The target was a lipoprotein carrying the Yx(FWY)xxD motif, possibly represented here by a single domain. The site was a surface made mostly of loops, and the binder was a nanobody (VHH). All structures and binding outcomes were computed predictions, and none was measured experimentally.

Target sequence: MLKISSTLKALLTAAALASSGLAFAAEPGMAQDGILTQHSGLTLYTFDKDSGGKSACNDQCAVNWPPLFAEATDKPSGKWTTIKRDDGKMQWAYDGKPVYGYKDDKKAGDKTGDGKGGAWHVVKP

Starting nanobody: EVQLVESGGGLVQAGESLRLSCAASGSISGFGRIGWYRQPPGKQREGVAAIIGDVPFGYAESVKGRFAISKANAKNTVYLQMNSLRPEDTAVYYCKVLQGGDEYWGQGTQVTVSS

A model of the two together, with the target as the first chain:
Amino acid sequence: MLKISSTLKALLTAAALASSGLAFAAEPGMAQDGILTQHSGLTLYTFDKDSGGKSACNDQCAVNWPPLFAEATDKPSGKWTTIKRDDGKMQWAYDGKPVYGYKDDKKAGDKTGDGKGGAWHVVKP
Amino acid sequence: EVQLVESGGGLVQAGESLRLSCAASGSISGFGRIGWYRQPPGKQREGVAAIIGDVPFGYAESVKGRFAISKANAKNTVYLQMNSLRPEDTAVYYCKVLQGGDEYWGQGTQVTVSS
């Protein structure tokens, strides 16, 4: 049903007030070697306990798995959208799923978070 | 908490160059976005250039090819090199850091480009 359209209209109204000053759109990540990464090459992950486009990873979880934060005025682009976290901060989502880094990944190409806890997965675009 | 101080603004003639600096009082490493924004006279603040991690990722169309963003992590400083300046580049320029989901703004530096 089109309840999403009503929510999007409200979001577009707020974005329209700010959009003239923030019109350079760039996607926050890209595919590298078949997995989704930030532009730095650091790997992005999804969390199986997330549902309905909401993040279930807060507090210490978010320290270990830093959300890919977005600005309040960032606009959707392609499969990239933004969601509001429980604390009011904005986070990027890819294909409807919030995305995160992993604190122990140190350099481009690290994917040491894949499979952690049976719940954290690299994203294959 | 991050405090940001912009510098390097001034009055220049069209065609000249300026380099802006944004010095941060805390670490600016990690996930997030660091960018330059500007507010032209009588207009809303608009994005100019941004860097995510250590890689530039976006420029406003009006500045592409003329402006370059860079970051020196050891100095906690972000730069905006502005070449081939035009009168329409006249604005207060602001540095912003998005860190841990919080947005931190500098006080701004005035750039005035005369024809």

Residues were numbered sequentially along each chain, not by an antibody scheme. Initially, the binder's CDR1 lay against target Q38, P66, E71, D74 and G101, its CDR2 against F24, A26, P28 and H39, and its CDR3 against F69 to A72 and K89. Each variant mutated the reference, the best binder up to that point, and was compared with it.

## Variant 1

R33M+F57L was strongly disfavored by the calculation. In the binder's CDR1, R33 had formed salt bridges with target E71 and D74, while F57 in CDR2 had rested on target A26. Methionine removed the charge and leucine the aromatic ring. No reliable complex emerged, and the two losses could not be separated.

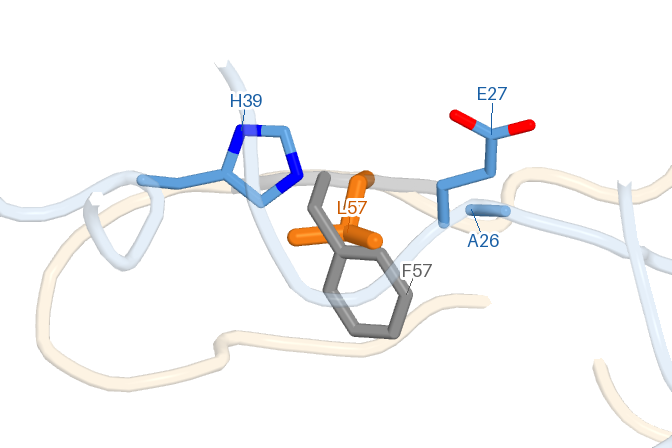
F57L overlaid on the earlier pose near target A26, E27 and H39, with the old side chain gray, the new one orange and target residues blue. Only one of the repeated predictions is pictured each time, with dashes for its possible hydrogen bonds; a bond that most other predictions lack is treated as absent in the text.

## Variant 2

I52Q+K96D was predicted to be tolerated, with little net change, and the reference stayed. Binder Q52 traded contact with target P28 for packing on Q38 and a hydrogen bond to the H39 backbone. In CDR3, D96 replaced a salt bridge to target E71 with a nearby like charge. Either that bridge was dispensable or the new contacts offset its loss.

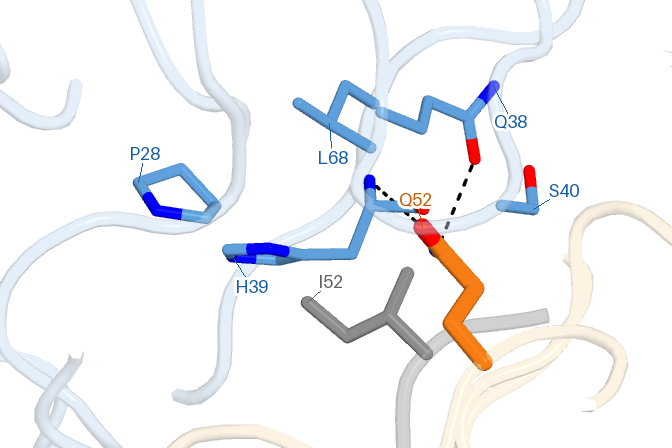
I52Q with target P28, Q38, H39, S40 and L68.

## Variant 3

With R33S+Y59F, computed binding went down sharply, and the binder could not be placed with confidence. Binder Y59 in CDR2 had only grazed target F24, so losing the arginine's salt bridges seemed a likelier cause than losing the tyrosine's hydroxyl.

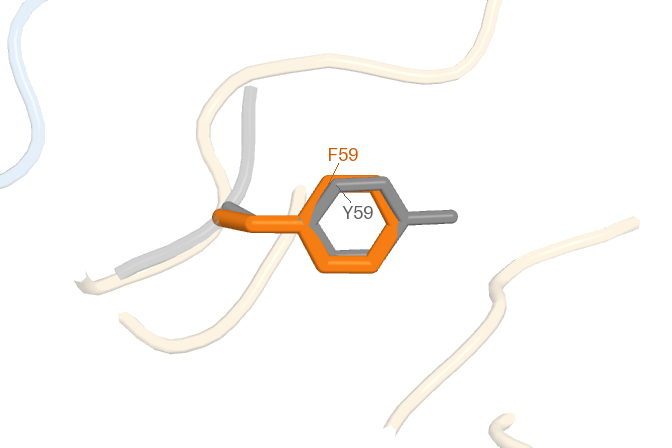
Y59F overlaid on the earlier pose, with no target residue near enough to draw.

## Variant 4

G30V+Y59E was favored by the calculation and became the reference. Binder G30 in CDR1 had made no stable contact, whereas valine packed on target L42, as the neighboring binder F31 now also did. Binder E59 only brushed target A23 and F24. The added hydrophobic packing offered a plausible explanation, although neither mutation was tested alone.

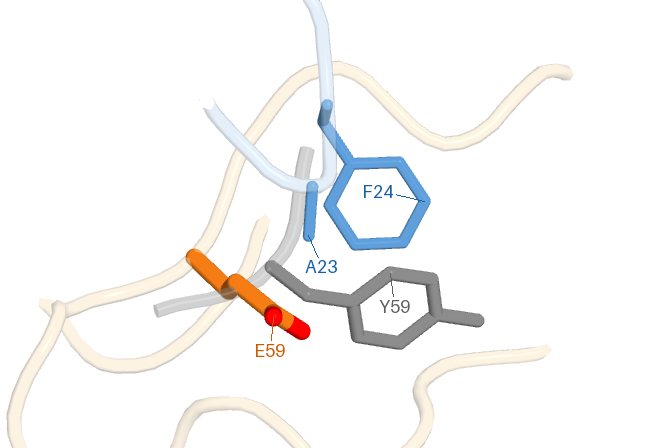
Y59E with target A23 and F24.

## Variant 5

R33D+G101K was predicted to be severely damaging and gave no dependable pose. Aspartate put a negative charge where binder R33 had paired with acidic target E71 and D74. Lysine added bulk and positive charge at binder G101, a CDR3 residue that had skirted target F69 and K89. Either could have been disruptive.

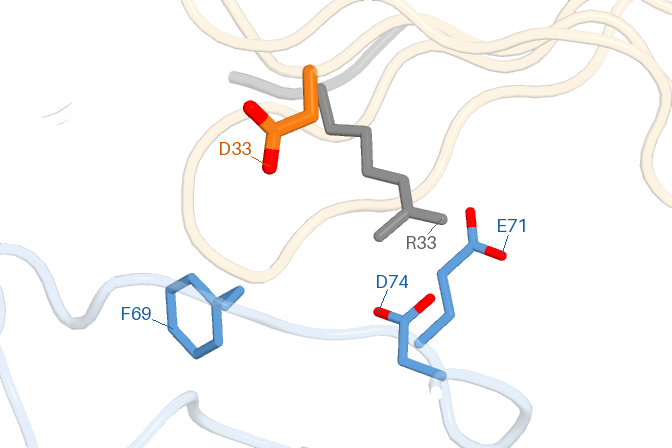
R33D overlaid on the earlier pose near target F69, E71 and D74.

## Variant 6

The calculation heavily disfavored R33G+L98T, again leaving the pose unresolved. Glycine removed the binder's salt-bridging side chain at 33, while threonine shortened and made more polar the CDR3 residue that had covered target F69 and A70.

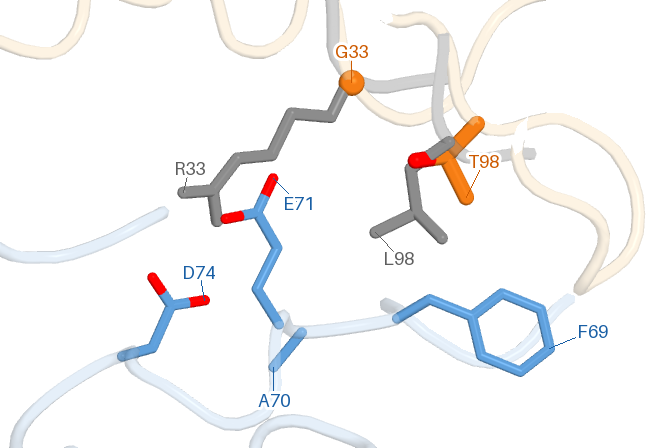
R33G+L98T overlaid on the earlier pose near target F69, A70, E71 and D74.

## Variant 7

V55G was predicted to be advantageous and was carried forward. Binder V55 in CDR2 had packed on target H39, whereas glycine lay only at the margin of H39 and S40. The contacts did not explain the gain; glycine may have allowed a more comfortable loop conformation.

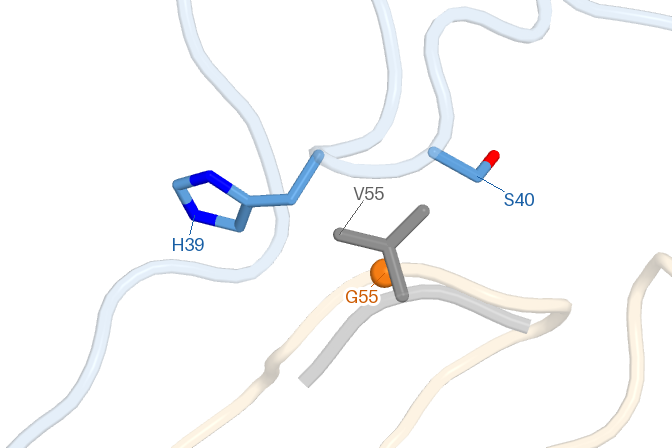
V55G near target H39 and S40, with the old binder overlaid on the new pose.

## Variant 8

Computed binding went down with G100K, which was discarded. This CDR3 position kept its backbone hydrogen bond to target K89, but the lysine side chain gained no contact, and binder F57 lost its packing on target E27. Lost backbone flexibility or the added charge near target K89 might have contributed.

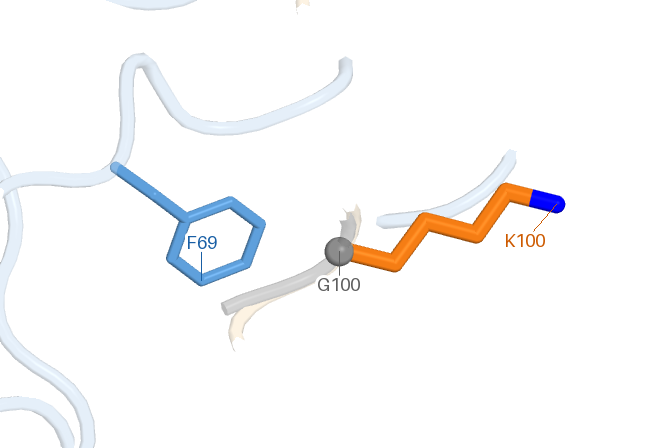
G100K with target F69.

## Variant 9

L98I+G101E was strongly disfavored by the calculation. Binder I98 kept target F69 but exchanged A70 and E71 for K89. Binder E101 hydrogen-bonded to target K89 and the D59 backbone, at the price of lying near the D59 carboxylate. The pose shifted, and binder G100 and D102 lost their hydrogen bond and salt bridge, respectively, to target K89. The new bonds apparently did not compensate.

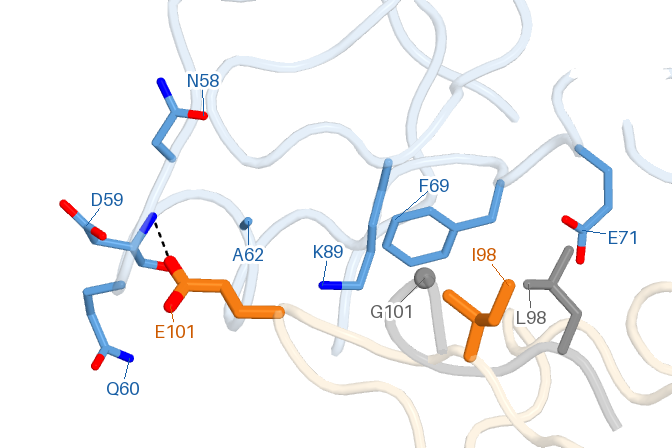
L98I+G101E with target D59, F69, E71 and K89.

## Variant 10

For F57L+L98V, computed binding went down steeply and no credible pose remained. In the reference, binder F57 lay against target F24, E27, P28 and W92, and binder L98 against target F69, A70 and E71. Both replacements were hydrophobic but smaller, suggesting that size and shape mattered in at least one position.

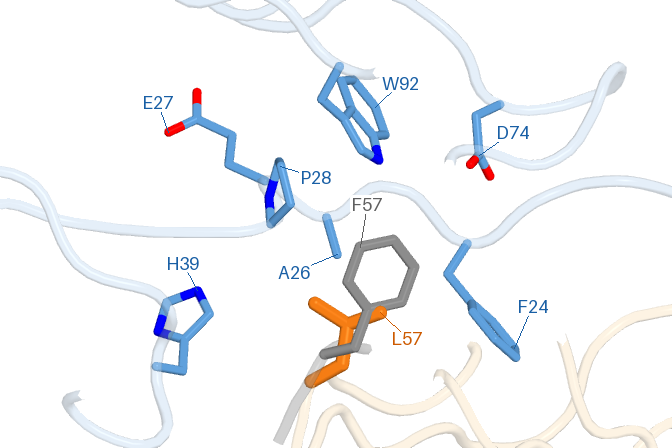
F57L overlaid on the earlier pose near target F24, E27, P28 and W92.

## Variant 11

R33V alone was predicted to be highly damaging, with no well-defined complex. Valine could neither reach nor neutralize target E71 and D74 as arginine had. This isolated the importance of binder R33 and suggested that its loss could account for the earlier failures involving that position.

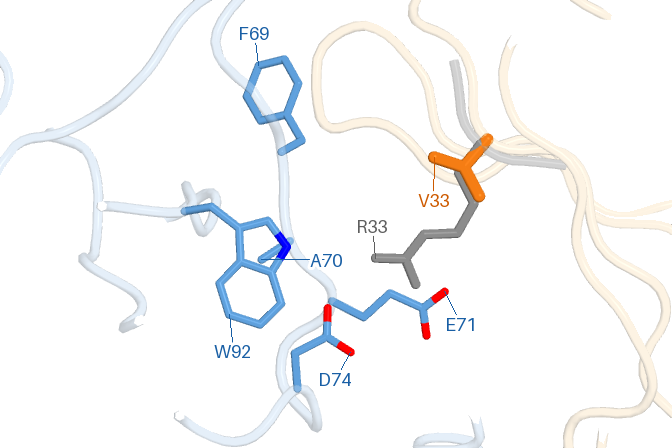
R33V with target F69, A70, E71, D74 and W92.

## Variant 12

I52Y+G100R was favored by the calculation and became the reference. Binder I52 had by then only skimmed the target. Tyrosine packed on target P28 and L68 and hydrogen-bonded to W92 and the F69 backbone, making use of both its ring and its polar character. Binder R100 lost the backbone bond to target K89 and made only marginal contact. Elsewhere, binder F31 gained target K103, and binder F57 exchanged target F24 and E27 for H39. Tyrosine was the likelier source of the gain, though it was not isolated.

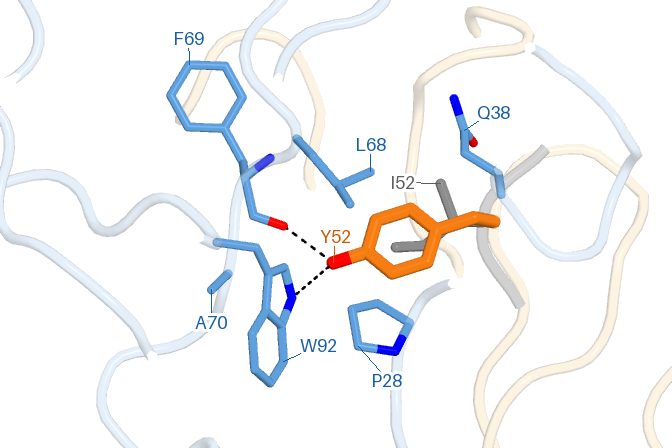
I52Y near target P28, L68, F69 and W92, with the old binder overlaid on the new pose.

## Variant 13

G101V sent computed binding down sharply. The binder's valine only grazed target D87 and K89, yet the pose moved, breaking the salt bridge from binder R33 to target E71 and the packing of binder L98 on target A70. The glycine probably permitted a CDR3 shape that larger residues disturbed, consistent with the lysine and glutamate variants.

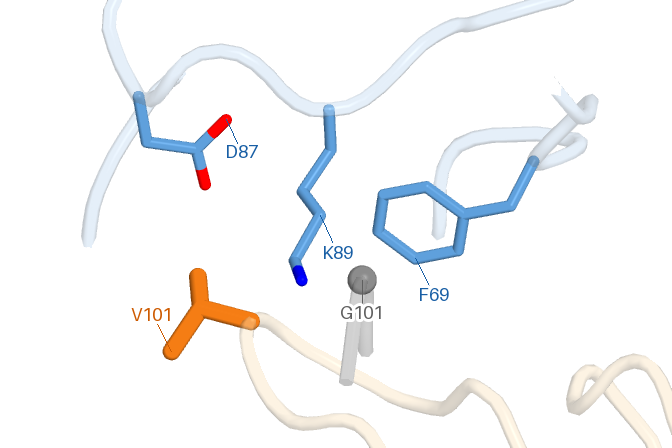
G101V with target F69, D87 and K89.

## Variant 14

G55A+F57V was predicted to be very damaging. Binder A55 gained packing on target H39 and S40, but binder V57 retained only H39, giving up target A26 and P28 as the pose shifted. Loss of the broad aromatic surface was a plausible cause, although alanine may have contributed.

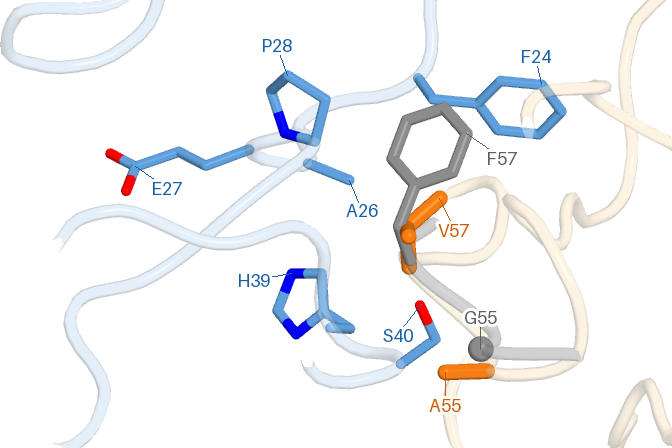
G55A+F57V with target A26, P28, H39 and S40.

## Variant 15

The calculation strongly disfavored F31L. Binder F31 had spanned target L42, P66, G101, Y102 and K103, whereas leucine held only P66, in a displaced pose. This patch appeared to need the breadth of an aromatic ring rather than hydrophobicity alone.

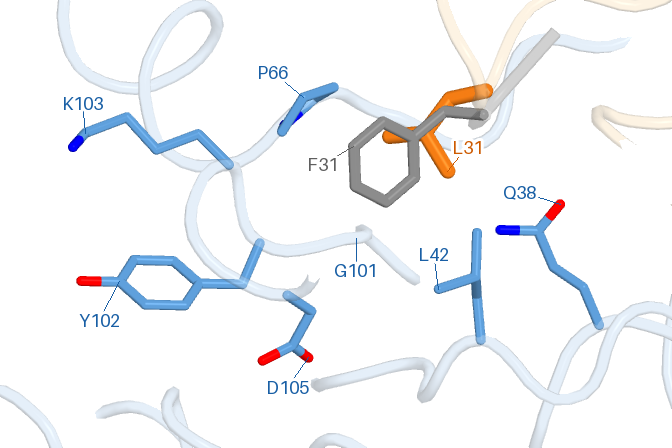
F31L with target L42, P66, G101, Y102 and K103.

## Variant 16

G55K+E59L left computed binding about unchanged and was not adopted. Binder K55 packed on target H39 and S40, while binder L59, like the glutamate, scarcely met target F24. The pose shifted and binder L98 lost target A70. Position 55 could therefore accept a long side chain, at least alongside L59.

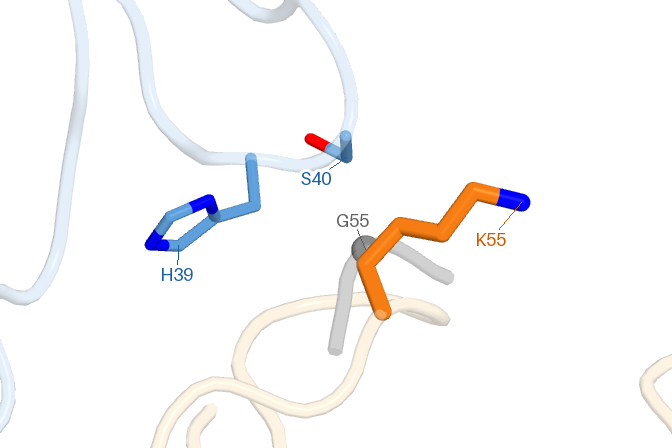
G55K with target H39 and S40.

## Variant 17

R33M+K96E was predicted to be severely damaging and yielded no trustworthy pose. It removed the binder's salt bridges to target E71 and D74 and brought a negative charge near E71. Since an acid at binder position 96 had been tolerated in variant 2, losing R33 was probably the main cause.

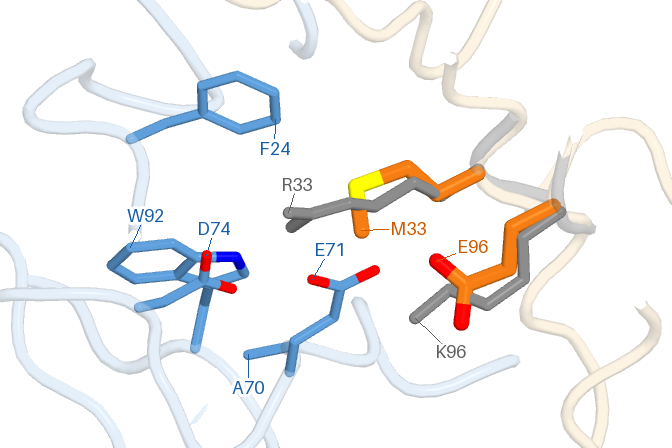
R33M+K96E overlaid on the earlier pose near target A70, E71 and D74.

## Variant 18

Computed binding went down greatly with F31M+L98Y, and the nanobody adopted a different pose. Binder M31 abandoned the phenylalanine's patch and merely brushed target Q38. Binder Y98 kept target F69, lost A70 and hydrogen-bonded to E71. The result agreed with a need for the ring at 31, but left the tyrosine's own effect uncertain.

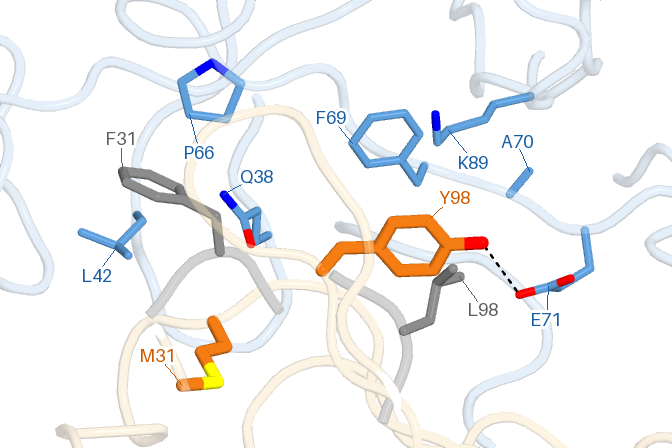
F31M+L98Y with target Q38, L42, P66, F69, A70 and E71.

## Variant 19

V30G+E59Y, which reversed variant 4, was heavily disfavored by the calculation. Binder G30 lost target L42, and binder Y59 remained peripheral to target F24. The pose shifted, and binder F31 lost target L42, P66 and G101 despite remaining unmutated. This suggested that V30 helped to seat the adjacent ring, although the two reversions were not separated.

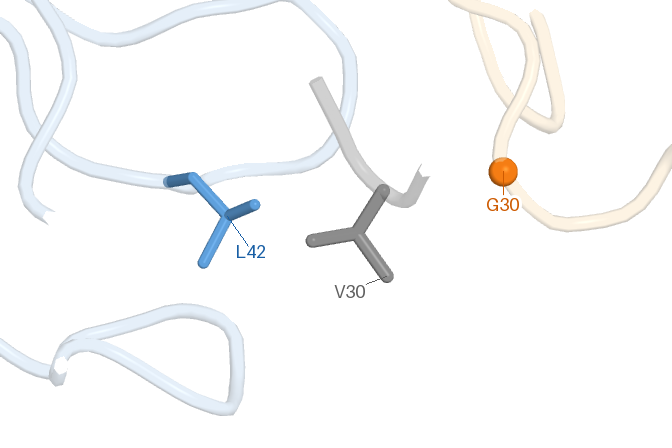
V30G with target L42.

## The final design

The best design was variant 12, which carried G30V+I52Y+V55G+Y59E+G100R. It was strongly favored over the starting nanobody by the calculation, and its interface was modelled with confidence.

Final nanobody: EVQLVESGGGLVQAGESLRLSCAASGSISVFGRIGWYRQPPGKQREGVAAIYGDGPFGEAESVKGRFAISKANAKNTVYLQMNSLRPEDTAVYYCKVLQRGDEYWGQGTQVTVSS

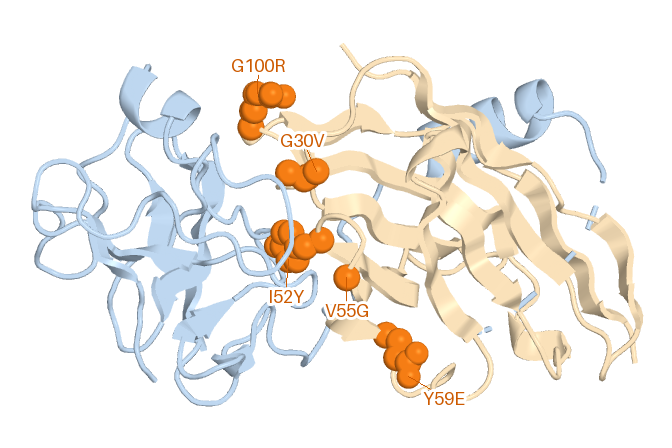
The final complex, with the target pale blue, the binder pale orange and side chains that differ from the start as orange spheres.

The predictions favored a binder that paired charges with the acidic part of the site and covered the neighboring loops with aromatic rings. Single mutations gave the firmest support to three binder residues: arginine at 33, facing target E71 and D74; phenylalanine at 31, over target L42, P66 and G101 to K103; and glycine at 101, probably for loop shape.

Paired mutations more tentatively supported a small hydrophobic residue at binder position 30 against target L42, and tyrosine at 52 to pack on target P28 and L68 while hydrogen-bonding to F69 and W92. They also favored keeping phenylalanine at 57 over target A26, P28 and H39, and leucine at 98 over target F69 and A70. Glycine was preferred to valine at binder position 55, while 59 and 96 appeared more permissive.

The changes to avoid, on these predictions, were replacing the binder's R33, exchanging its interface rings for aliphatic side chains, adding a side chain at its G101 and placing lysine at its position 100.